Side-chain swaps in an antibody Fv modelled against a Legionellales CSD domain-containing protein

The starting design is an antibody Fv that sits across several strands and neighbouring loops of its target, a cold-shock domain (CSD)-containing protein from Legionellales. All structures and effects on binding here come from computational prediction, not from measurement.

Target sequence, possibly one domain of the protein: MSIKSIIQRLKDLFCKTSRMSGIIKFFDRKKRFGFIVSGNNEYFFHAAATDPRDFKALQDGQAVTFTITKGKKGPQADKIEIVR

Starting design: VH: EVQLVESGGGLVQPGGSLRLSCAASGFIFRYHGMNWVRQAPGKGLEWVGEIGPVTPIQTTHYAESVKGRFTISRDDSKNSLYLQMNSLKTEDTAVYYCAREDLHFNDTGEPSSDLDPWGQGTTVTVSS VL: DIVMTQTPLSLSVTPGQPASISCKSSQSLVDSDGYNYLNWVLQKPGQSPQRLIYEASKRASGVPDRFSGSGSGTDFTLKISRVEAEDVGVYYCMQNLEPITFGQGTKLEIK

Co-folded model of the target and the binder:
Amino acid sequence: MSIKSIIQRLKDLFCKTSRMSGIIKFFDRKKRFGFIVSGNNEYFFHAAATDPRDFKALQDGQAVTFTITKGKKGPQADKIEIVR
Amino acid sequence: EVQLVESGGGLVQPGGSLRLSCAASGFIFRYHGMNWVRQAPGKGLEWVGEIGPVTPIQTTHYAESVKGRFTISRDDSKNSLYLQMNSLKTEDTAVYYCAREDLHFNDTGEPSSDLDPWGQGTTVTVSS
Amino acid sequence: DIVMTQTPLSLSVTPGQPASISCKSSQSLVDSDGYNYLNWVLQKPGQSPQRLIYEASKRASGVPDRFSGSGSGTDFTLKISRVEAEDVGVYYCMQNLEPITFGQGTKLEIK
């Protein structure tokens, strides 16, 4: 994949400011990070992007809504909310 | 337990090719970045390259000394990391280790990393 | 590339005595997040490398508390308060702020 193609894919991802729906696919409770699947993509998240009161609900299979933001290691999930 | 086991090393002539494998177990492989590090006989450690975890945009990065000759790939369904080495040179003679990126986070979720675990290594000898 | 320079390159220590290893980087390893992207790795004779210290000063799980790391920015130190026979090996500093680079290694021996 060319550098130009990578840049364009990042631009397309960061143009998505609306909320997305997903399912937590993996959550490491000790390190407090995981991945949310949405469509054909998986997005990294850390529990710091959630309300602390929701920590116990963070588990595999939990439905969430979220936004995409630029993280240090690429696009990641932010402003994560539990779907009740 | 978390384990990494390299294989595929051997004797090869300059200009030849070799493919190394690293079999992972004891963790969910697809969520971790992976690295290759080598050590020439009697020398120190030299980073070879890395491949990122499953993400919308997967990345690879290489040391300048191997760029264009080596290709890192992974097969997450097989928990396997690969190093394709082409156009081998005598200076590529080394023990090759795979190592897992292990992430650490502060209270605000900012990441740092180190390498843990390391495999046992596989020896590549490039000689006429 | 960030150059990592270790001193000394070799160290011979009487058991029970302290040891100190210096690592200097060609540019600052602290990022805007406040982390020092500096790790220490030990390679015991005949073994693969193993992690010791991450974020300059944090001991990895299972590492005895006689090992300590300190420093910030460009100057870092690994100290062993009382050297034991199992501490023999080669110690490397490693930066991961940019593409990983290692110091030359410091060989620790028992005299």
């Amino acid at each position: 994949m060319s550098i130009k193609s990578i840049i364009q894919r990042l631009k397309d991802l960061f143009c998505k400011t609306s909320r997305m729906s997903g399912i937590i696919k993996f959550f490491d409770r000790k390190k407090r990070f995981g991945f949310i699947v949405s469509g054909n993509n998986e997005y990294f998240f850390h529990a710091a992007a959630t309300d602390p009161r929701d920590f116990k609900a963070l588990q595999d299979g939990q439905a969430v809504t979220f936004t995409i933001t630029k993280g240090k290691k690429g696009p990641q999930a932010d402003k994560i909310e539990i779907v009740r | 337990e978390v384990q990494l086991v390299e294989s595929g090393g051997g004797l090869v002539q300059p200009g030849g090719s070799l493919r190394l494998s690293c079999a992972a177990s004891g963790f969910i492989f697809r969520y971790h970045g992976m690295n290759w590090v080598r050590q020439a006989p009697g020398k120190g450690l030299e980073w070879v390259g890395e491949i990122g975890p499953v993400t919308p945009i997967q990345t690879t990065h290489y040391a300048e000394s191997v760029k264009g000759r080596f290709t890192i790939s992974r097969d997450d369904s097989k928990n396997s990391l690969y190093l394709q080495m082409n156009s081998l040179k005598t200076e590529d003679t080394a023990v090759y280790y795979c190592a897992r990126e292990d992430l650490h986070f502060n209270d605000t979720g900012e990441p740092s990393s180190d390498l843990d675990p390391w495999g046992q290594g596989t020896t590549v000898t490039v000689s006429s | 590339d960030i150059v990592m320079t270790q001193t000394p390159l070799s160290l011979s220590v009487t058991p029970g005595q302290p040891a100190s290893i210096s690592c200097k980087s060609s540019q600052s390893l602290v990022d805007s997040d406040g982390y020092n992207y500096l790790n220490w790795v030990l390679q015991k004779p005949g073994q693969s490398p193993q992690r010791l210290i991450y974020e300059a000063s944090k001991r990895a799980s299972g590492v005895p508390d006689r090992f300590s790391g300190s420093g910030s920015g460009t100057d870092f130190t690994l100290k062993i308060s009382r050297v034991e026979a199992e501490d023999v090996g080669v110690y490397y500093c490693m930066q991961n702020l940019e593409p990983i680079t290692f110091g030359q290694g410091t060989k620790l021996e028992i005299k």

Numbering runs sequentially along each chain rather than by an antibody scheme, and binder residues are marked VH or VL. In CDR-H1, VH I28 and Y31 rest on target F26, and VH R30 pairs with target E42. In CDR-H2, VH P56 lies against target N41 and Y43. CDR-H3 places VH F105 against target F33, F44 and H46, while VH E101 and D102 form salt bridges with target K73 and K31, respectively. VL D31, D33 and Y37 gather around target K72. Each candidate is made from, and compared with, the best design so far, called the parent.

1. Consider Y to M at position 31 and E to Q at position 110, both in VH. VH Y31 lies against target F26 and F35 and hydrogen-bonds to target E42, while VH E110 only grazes target K72. The pair is predicted to hurt binding severely and is dropped. No reliable pose emerges, so there are no new contacts to read. Loss of the well-connected tyrosine is a plausible cause, but neither swap is tested alone.

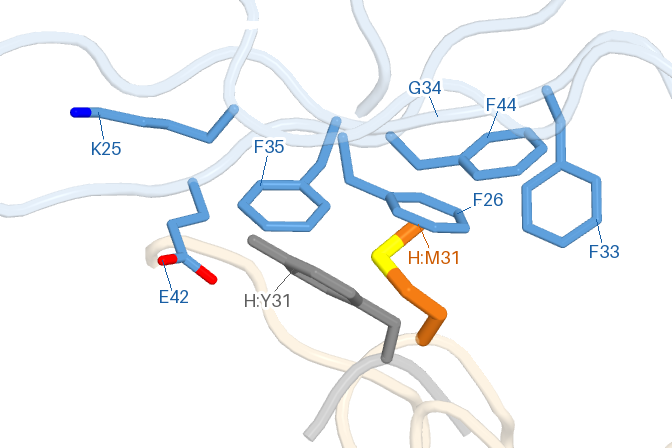
VH Y to M at position 31 is shown near target F26, F35 and E42, with the old side chain gray, the new one orange and target residues blue. These views use one predicted model apiece and draw its polar contacts as dashes; the text follows the consensus of the predictions, so the two can differ.

2. The swap is Y to D at position 37 of VL, where the tyrosine hydrogen-bonds to target K72. With aspartate in place, predicted binding stays about level, and the parent is kept. VL D37 finds no lasting contact, probably because it is too short to reach the lysine. VL D33 also loses its salt bridge to target K72, while VH Y31, P53 and V54 gain packing that may offset these losses.

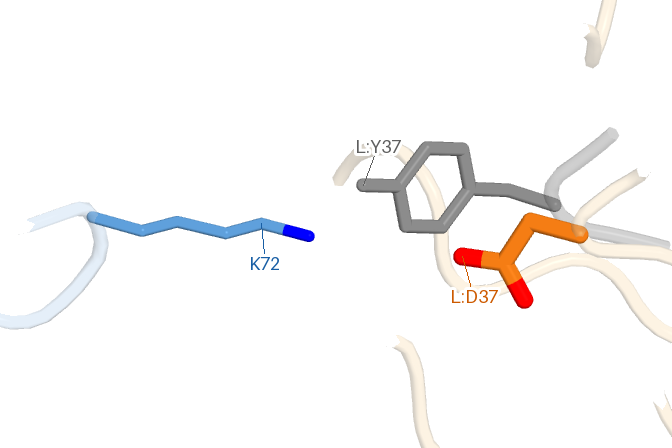
VL Y to D at position 37 is shown with target K72.

3. This candidate replaces the same partner of target K72, through Y to Q at position 37 of VL. Its modelled grip neither tightens nor loosens appreciably, and the tyrosine stays. Glutamine also fails to hold a contact with the target. Two replacements thus give up the hydrogen bond at no evident cost, suggesting that it contributes little.

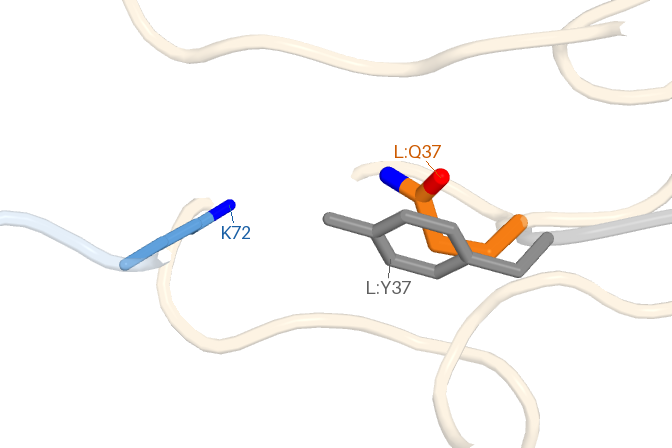
VL Y to Q at position 37 is shown with target K72.

4. Take P to Y at position 111 of VH, where the proline rests against target K72 and K73. The swap is predicted to help binding greatly, and this candidate becomes the parent. VH Y111 keeps both contacts and adds a hydrogen bond from its backbone to target K72. Elsewhere, VH Y31 settles against target E42 and VH V54 against target F35. Removing the proline may free the backbone to make the bond, while the ring offers a broad surface to the lysines' aliphatic stems.

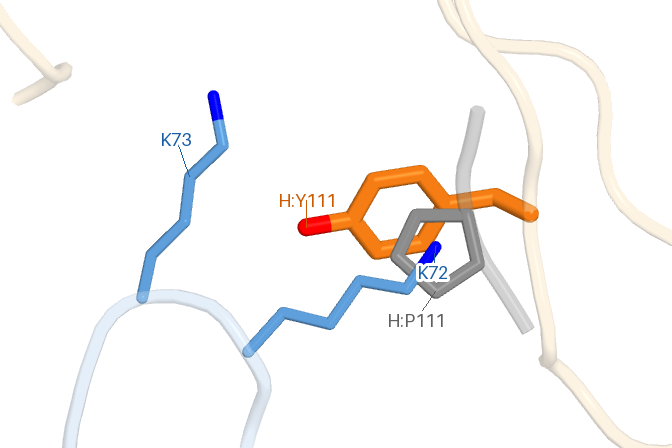
VH P to Y at position 111 is shown with target K72 and K73.

5. Two VH swaps come together, P to L at position 56 and Y to S at position 111. In the parent, VH P56 touches target N41, Y43 and P75, and VH Y111 engages target K72 and K73. With both swaps in place, predicted binding falls sharply, and neither is kept. The pose is too uncertain to assign contacts. Removing the newly gained tyrosine probably matters, although losing the rigid proline may also contribute.

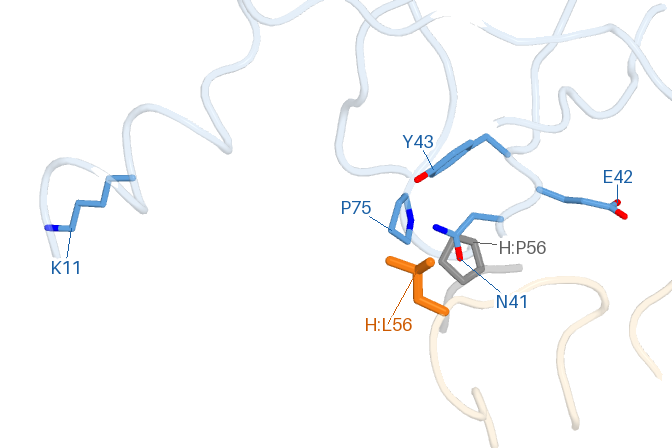
VH P to L at position 56 is shown with target N41, Y43 and P75.

6. The swap is R to H at position 30 of VH, whose arginine forms a salt bridge with target E42. The variant's computed grip loosens, and the parent stands. VH H30 only brushes the glutamate. Histidine is shorter and mostly uncharged at neutral pH, so this position appears to need arginine's reach, its charge or both.

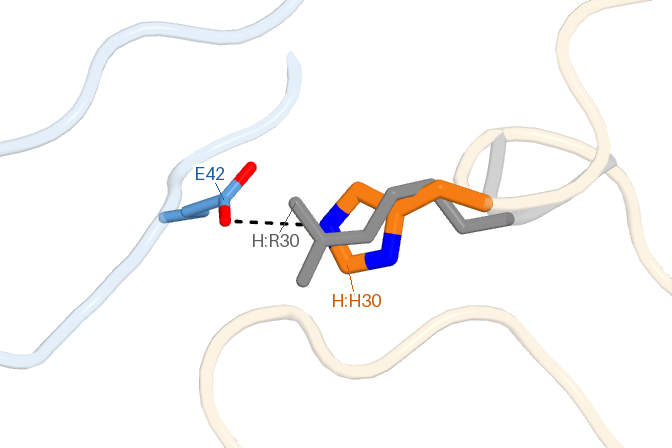
VH R to H at position 30 is shown with target E42.

7. Consider I to F at position 28 with S to T at position 112, both in VH. VH I28 lies against target F26, and VH S112 has no persistent contact. The pair is predicted to help binding and is carried forward. VH F28 stays on target F26 and VH T112 grazes target K72, while VH P56 loses touch with target P75. Packing between two aromatic rings is a reasonable explanation, but the gain cannot be assigned to either swap.

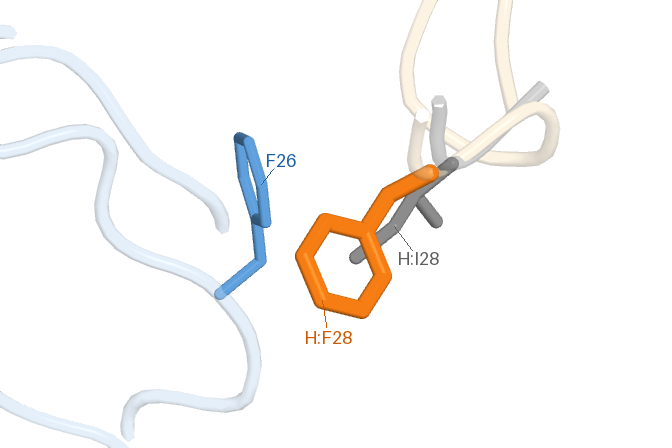
VH I to F at position 28 is shown with target F26.

8. This candidate combines E to D at position 101 of VH with Y to R at position 37 of VL. The old residues make a salt bridge to target K73 and a hydrogen bond to target K72, respectively. With the swaps in place, predicted binding falls, and the parent is retained. VH D101 preserves the bridge, but VL R37 puts a positive charge beside target K72. Since aspartate and glutamine are tolerated there, repulsion is a likely cause, though the shorter VH acid may share the cost.

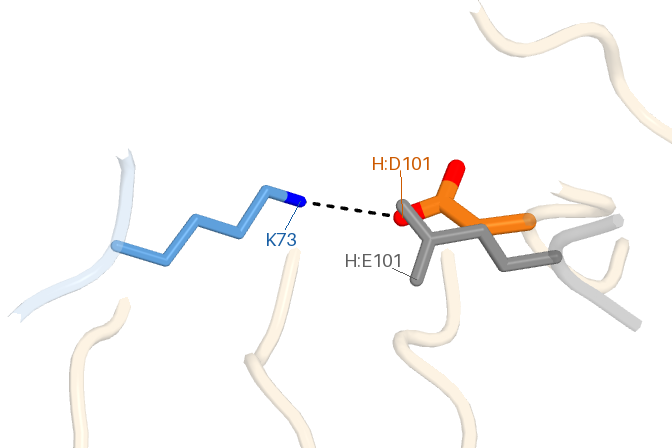
VH E to D at position 101 is shown with target K73.

9. The VH swaps are F to I at position 105 and Y to F at position 111. VH F105 nestles among target K31, F33, F44 and H46, and VH Y111 holds target K72. The modelled grip loosens greatly, and the candidate is set aside. VH I105 keeps only target F33 and H46, whereas VH F111 retains both its packing and its backbone hydrogen bond. This points to position 105 as the likelier cause, with new salt bridges from VH D107 and VL D33 failing to compensate.

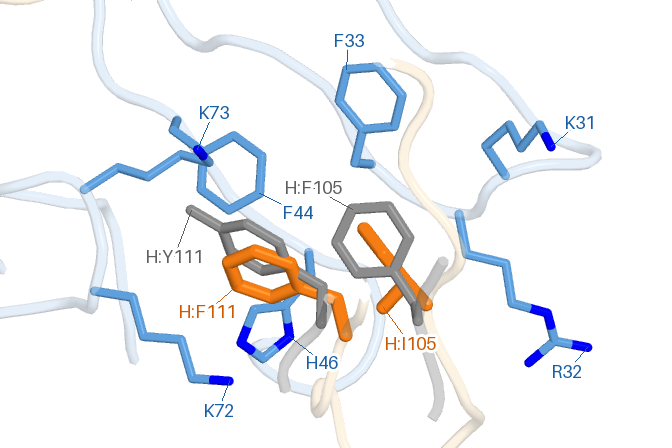
VH F to I at position 105 and Y to F at position 111 are shown with target F33, F44, H46, K72 and K73.

10. Take F to L at position 105 of VH, which alone replaces the ring lying among target K31, F33, F44 and H46. It is predicted to hurt binding severely, so the phenylalanine stays. VH L105 packs against only target H46, although VH L103 now reaches target F44. Hydrophobicity alone seems insufficient here, and the target's aromatic cluster probably needs a large, flat ring.

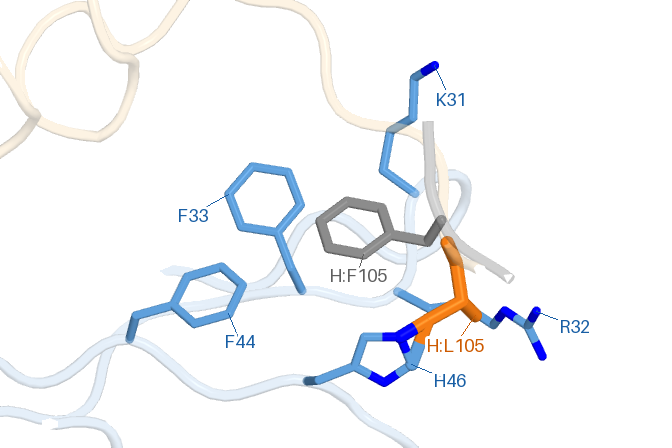
VH F to L at position 105 is shown with target F33, F44 and H46.

11. This candidate carries T to I at position 55 and Y to T at position 111 of VH. VH T55 skims target E42, while VH Y111 lies along target K72 and bonds to it through the backbone. With these swaps in place, computed binding falls steeply, and the parent is unchanged. VH I55 remains marginal, VH T111 scarcely reaches target K72, and VH V54 leaves target F35. Threonine has a backbone free of proline's constraint yet loses the bond, suggesting that a ring at position 111 helps seat the loop.

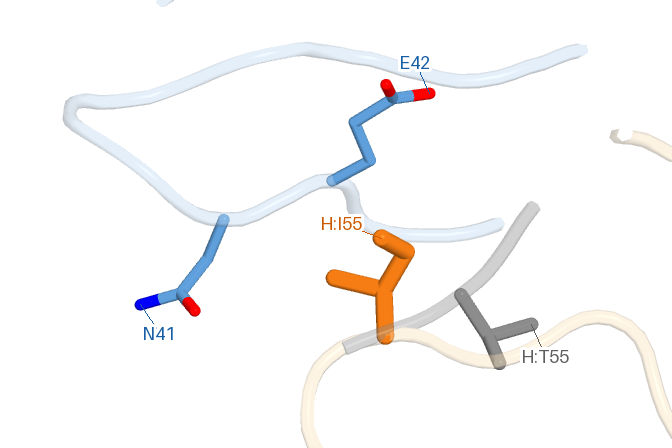
VH T to I at position 55 is shown with target N41 and E42.

12. The swaps are T to R at position 55 and P to L at position 56 of VH. The threonine lightly touches target E42, and the proline rests on target N41 and Y43. The variant's predicted grip loosens, and it is not adopted. VH R55 reaches target F44 and K73, while VH L56 meets target L13, N41 and P75 but leaves Y43. The wider contacts do not explain the decline, which may reflect a less rigid loop.

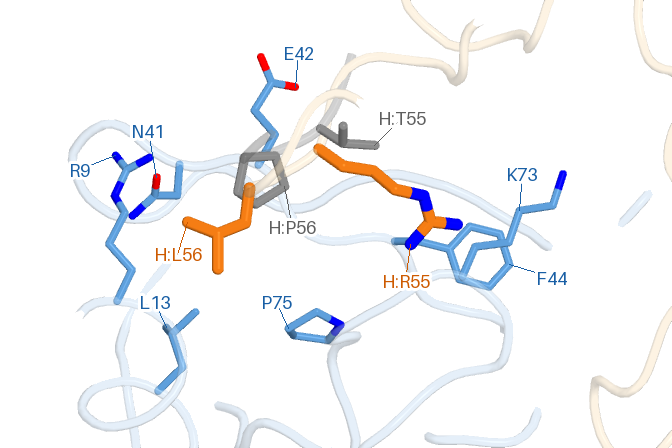
VH T to R at position 55 and P to L at position 56 are shown with target L13, N41, F44, K73 and P75.

13. Consider V to Y at position 54 and F to T at position 105 of VH. The valine touches target F35 and E42, and the phenylalanine touches target K31, F33, F44 and H46. The pair is predicted to hurt binding greatly and is discarded. VH Y54 keeps only target E42. VH T105 hydrogen-bonds to the backbone of target K31 and stays against H46, but loses both target phenylalanines. New polar contacts apparently cannot replace the packing lost at the two sites.

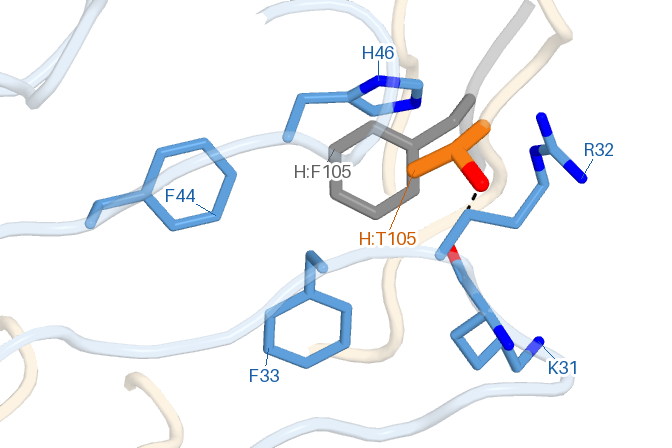
VH F to T at position 105 is shown with target K31, F33, F44 and H46.

14. The VH swaps are F to L at position 29 and V to I at position 54. VH F29 has no stable target contact, and VH V54 sits against target F35 and E42. With both in place, predicted binding rises, and this candidate becomes the parent. VH L29 stays out of contact, and VH I54 keeps the valine's partners. VH P53 gains target K73, although VH Y31 loses its hydrogen bond to target E42 and VH R30 approaches the like-charged target K25. Isoleucine may fill the site better, or leucine may reshape CDR-H1; the two effects are not separated.

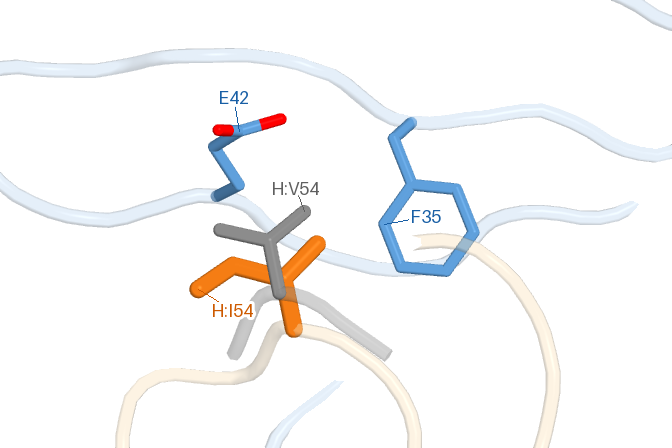
VH V to I at position 54 is shown with target F35 and E42.

15. This candidate has R to N at position 30 and F to V at position 105 of VH. The arginine pairs with target E42 near K25, and the phenylalanine lies among target F33, F44 and H46. The computed grip loosens markedly, and the parent remains. VH N30 makes no lasting contact, and VH V105 only skims target K31, R32 and H46. VH L103 moves onto target F33 and F44 without rescuing the result. Both swaps probably contribute, given the earlier single swaps at these positions.

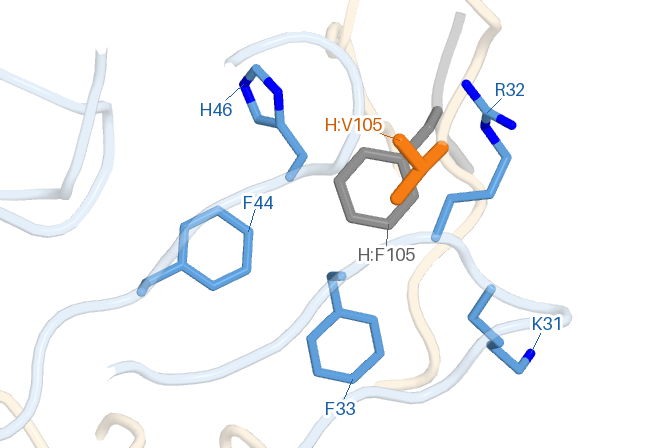
VH F to V at position 105 is shown with target K31, R32, F33, F44 and H46.

16. Take P to L at position 56 and Y to S at position 111 of VH, now on the current parent. VH P56 contacts target N41, Y43 and P75, and VH Y111 holds target K72. The pair is again predicted to hurt binding severely and is dropped. This time the pose is interpretable: VH L56 retains only target N41, and VH S111 disengages. VL D31 and D33 regain salt bridges to target K72, but these seem a poor substitute for the lost packing and backbone bond.

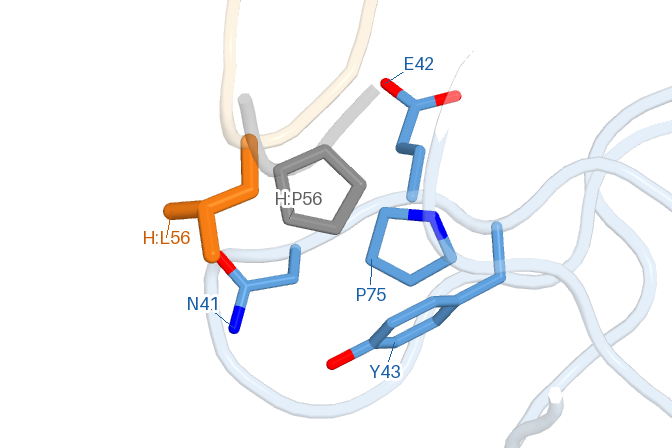
VH P to L at position 56 is shown with target N41, E42, Y43 and P75.

17. The swaps are I to N at position 54 and P to Y at position 56 of VH. The isoleucine lies against target F35 and E42, and the proline against target N41, Y43 and P75. With the pair in place, predicted binding falls, and the parent is kept. VH N54 only brushes target E42. VH Y56 touches target R9, L13, N41 and Y43 and makes hydrogen bonds with target R9 and E42. Losing hydrophobic packing at position 54, or rigidity at position 56, may outweigh these additions.

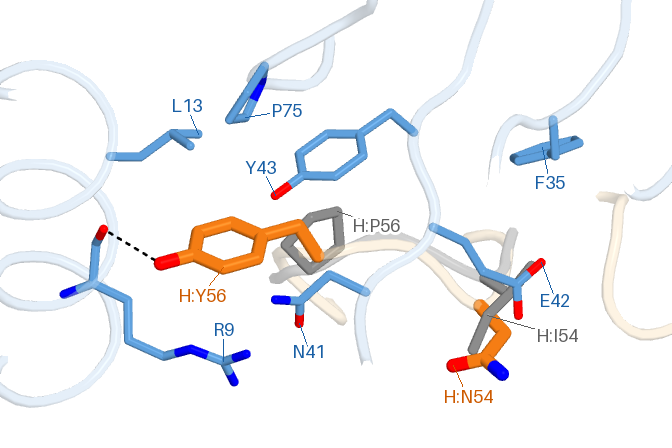
VH I to N at position 54 and P to Y at position 56 are shown with target R9, L13, F35, N41, E42 and Y43.

The best design overall is candidate 14, which has a confidently modelled interface and is predicted to bind far better than the start. Its VH carries I to F at position 28, F to L at position 29, V to I at position 54, P to Y at position 111 and S to T at position 112. VL is unchanged.

Final design: VH: EVQLVESGGGLVQPGGSLRLSCAASGFFLRYHGMNWVRQAPGKGLEWVGEIGPITPIQTTHYAESVKGRFTISRDDSKNSLYLQMNSLKTEDTAVYYCAREDLHFNDTGEYTSDLDPWGQGTTVTVSS VL: DIVMTQTPLSLSVTPGQPASISCKSSQSLVDSDGYNYLNWVLQKPGQSPQRLIYEASKRASGVPDRFSGSGSGTDFTLKISRVEAEDVGVYYCMQNLEPITFGQGTKLEIK

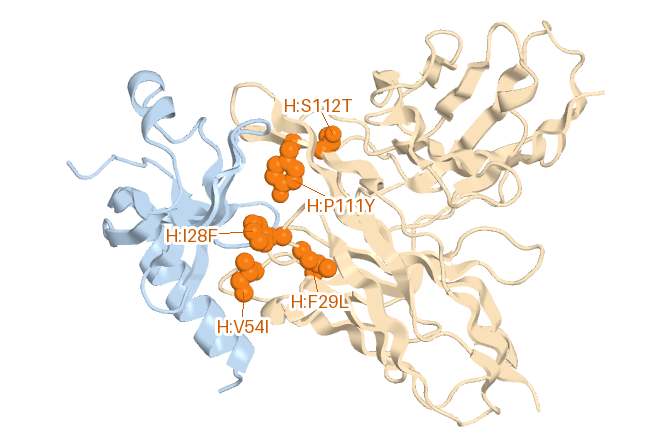
The final complex is shown with the target pale blue, the binder pale orange and side chains that differ from the start as orange spheres.

The predictions favor a binder that covers this target's exposed aromatic residues and pairs with the charges around them. The clearest preferences are phenylalanine at VH 105 against target F33, F44 and H46, tyrosine at VH 111 along target K72, and arginine at VH 30 opposite target E42. Evidence from paired swaps also supports aromatic rings at VH 28 and 31 over target F26, a branched hydrophobic residue at VH 54 against target F35, and proline at VH 56. The acids at VH 101 and 102 keep their bridges to target K73 and K31, although their value is not tested separately.

The predictions disfavor aliphatic or small polar residues at VH 105 and, less directly, small polar residues at VH 111 and a positive charge at VL 37, an otherwise tolerant position. Extra salt bridges elsewhere do not restore predicted binding once the central aromatic packing is lost.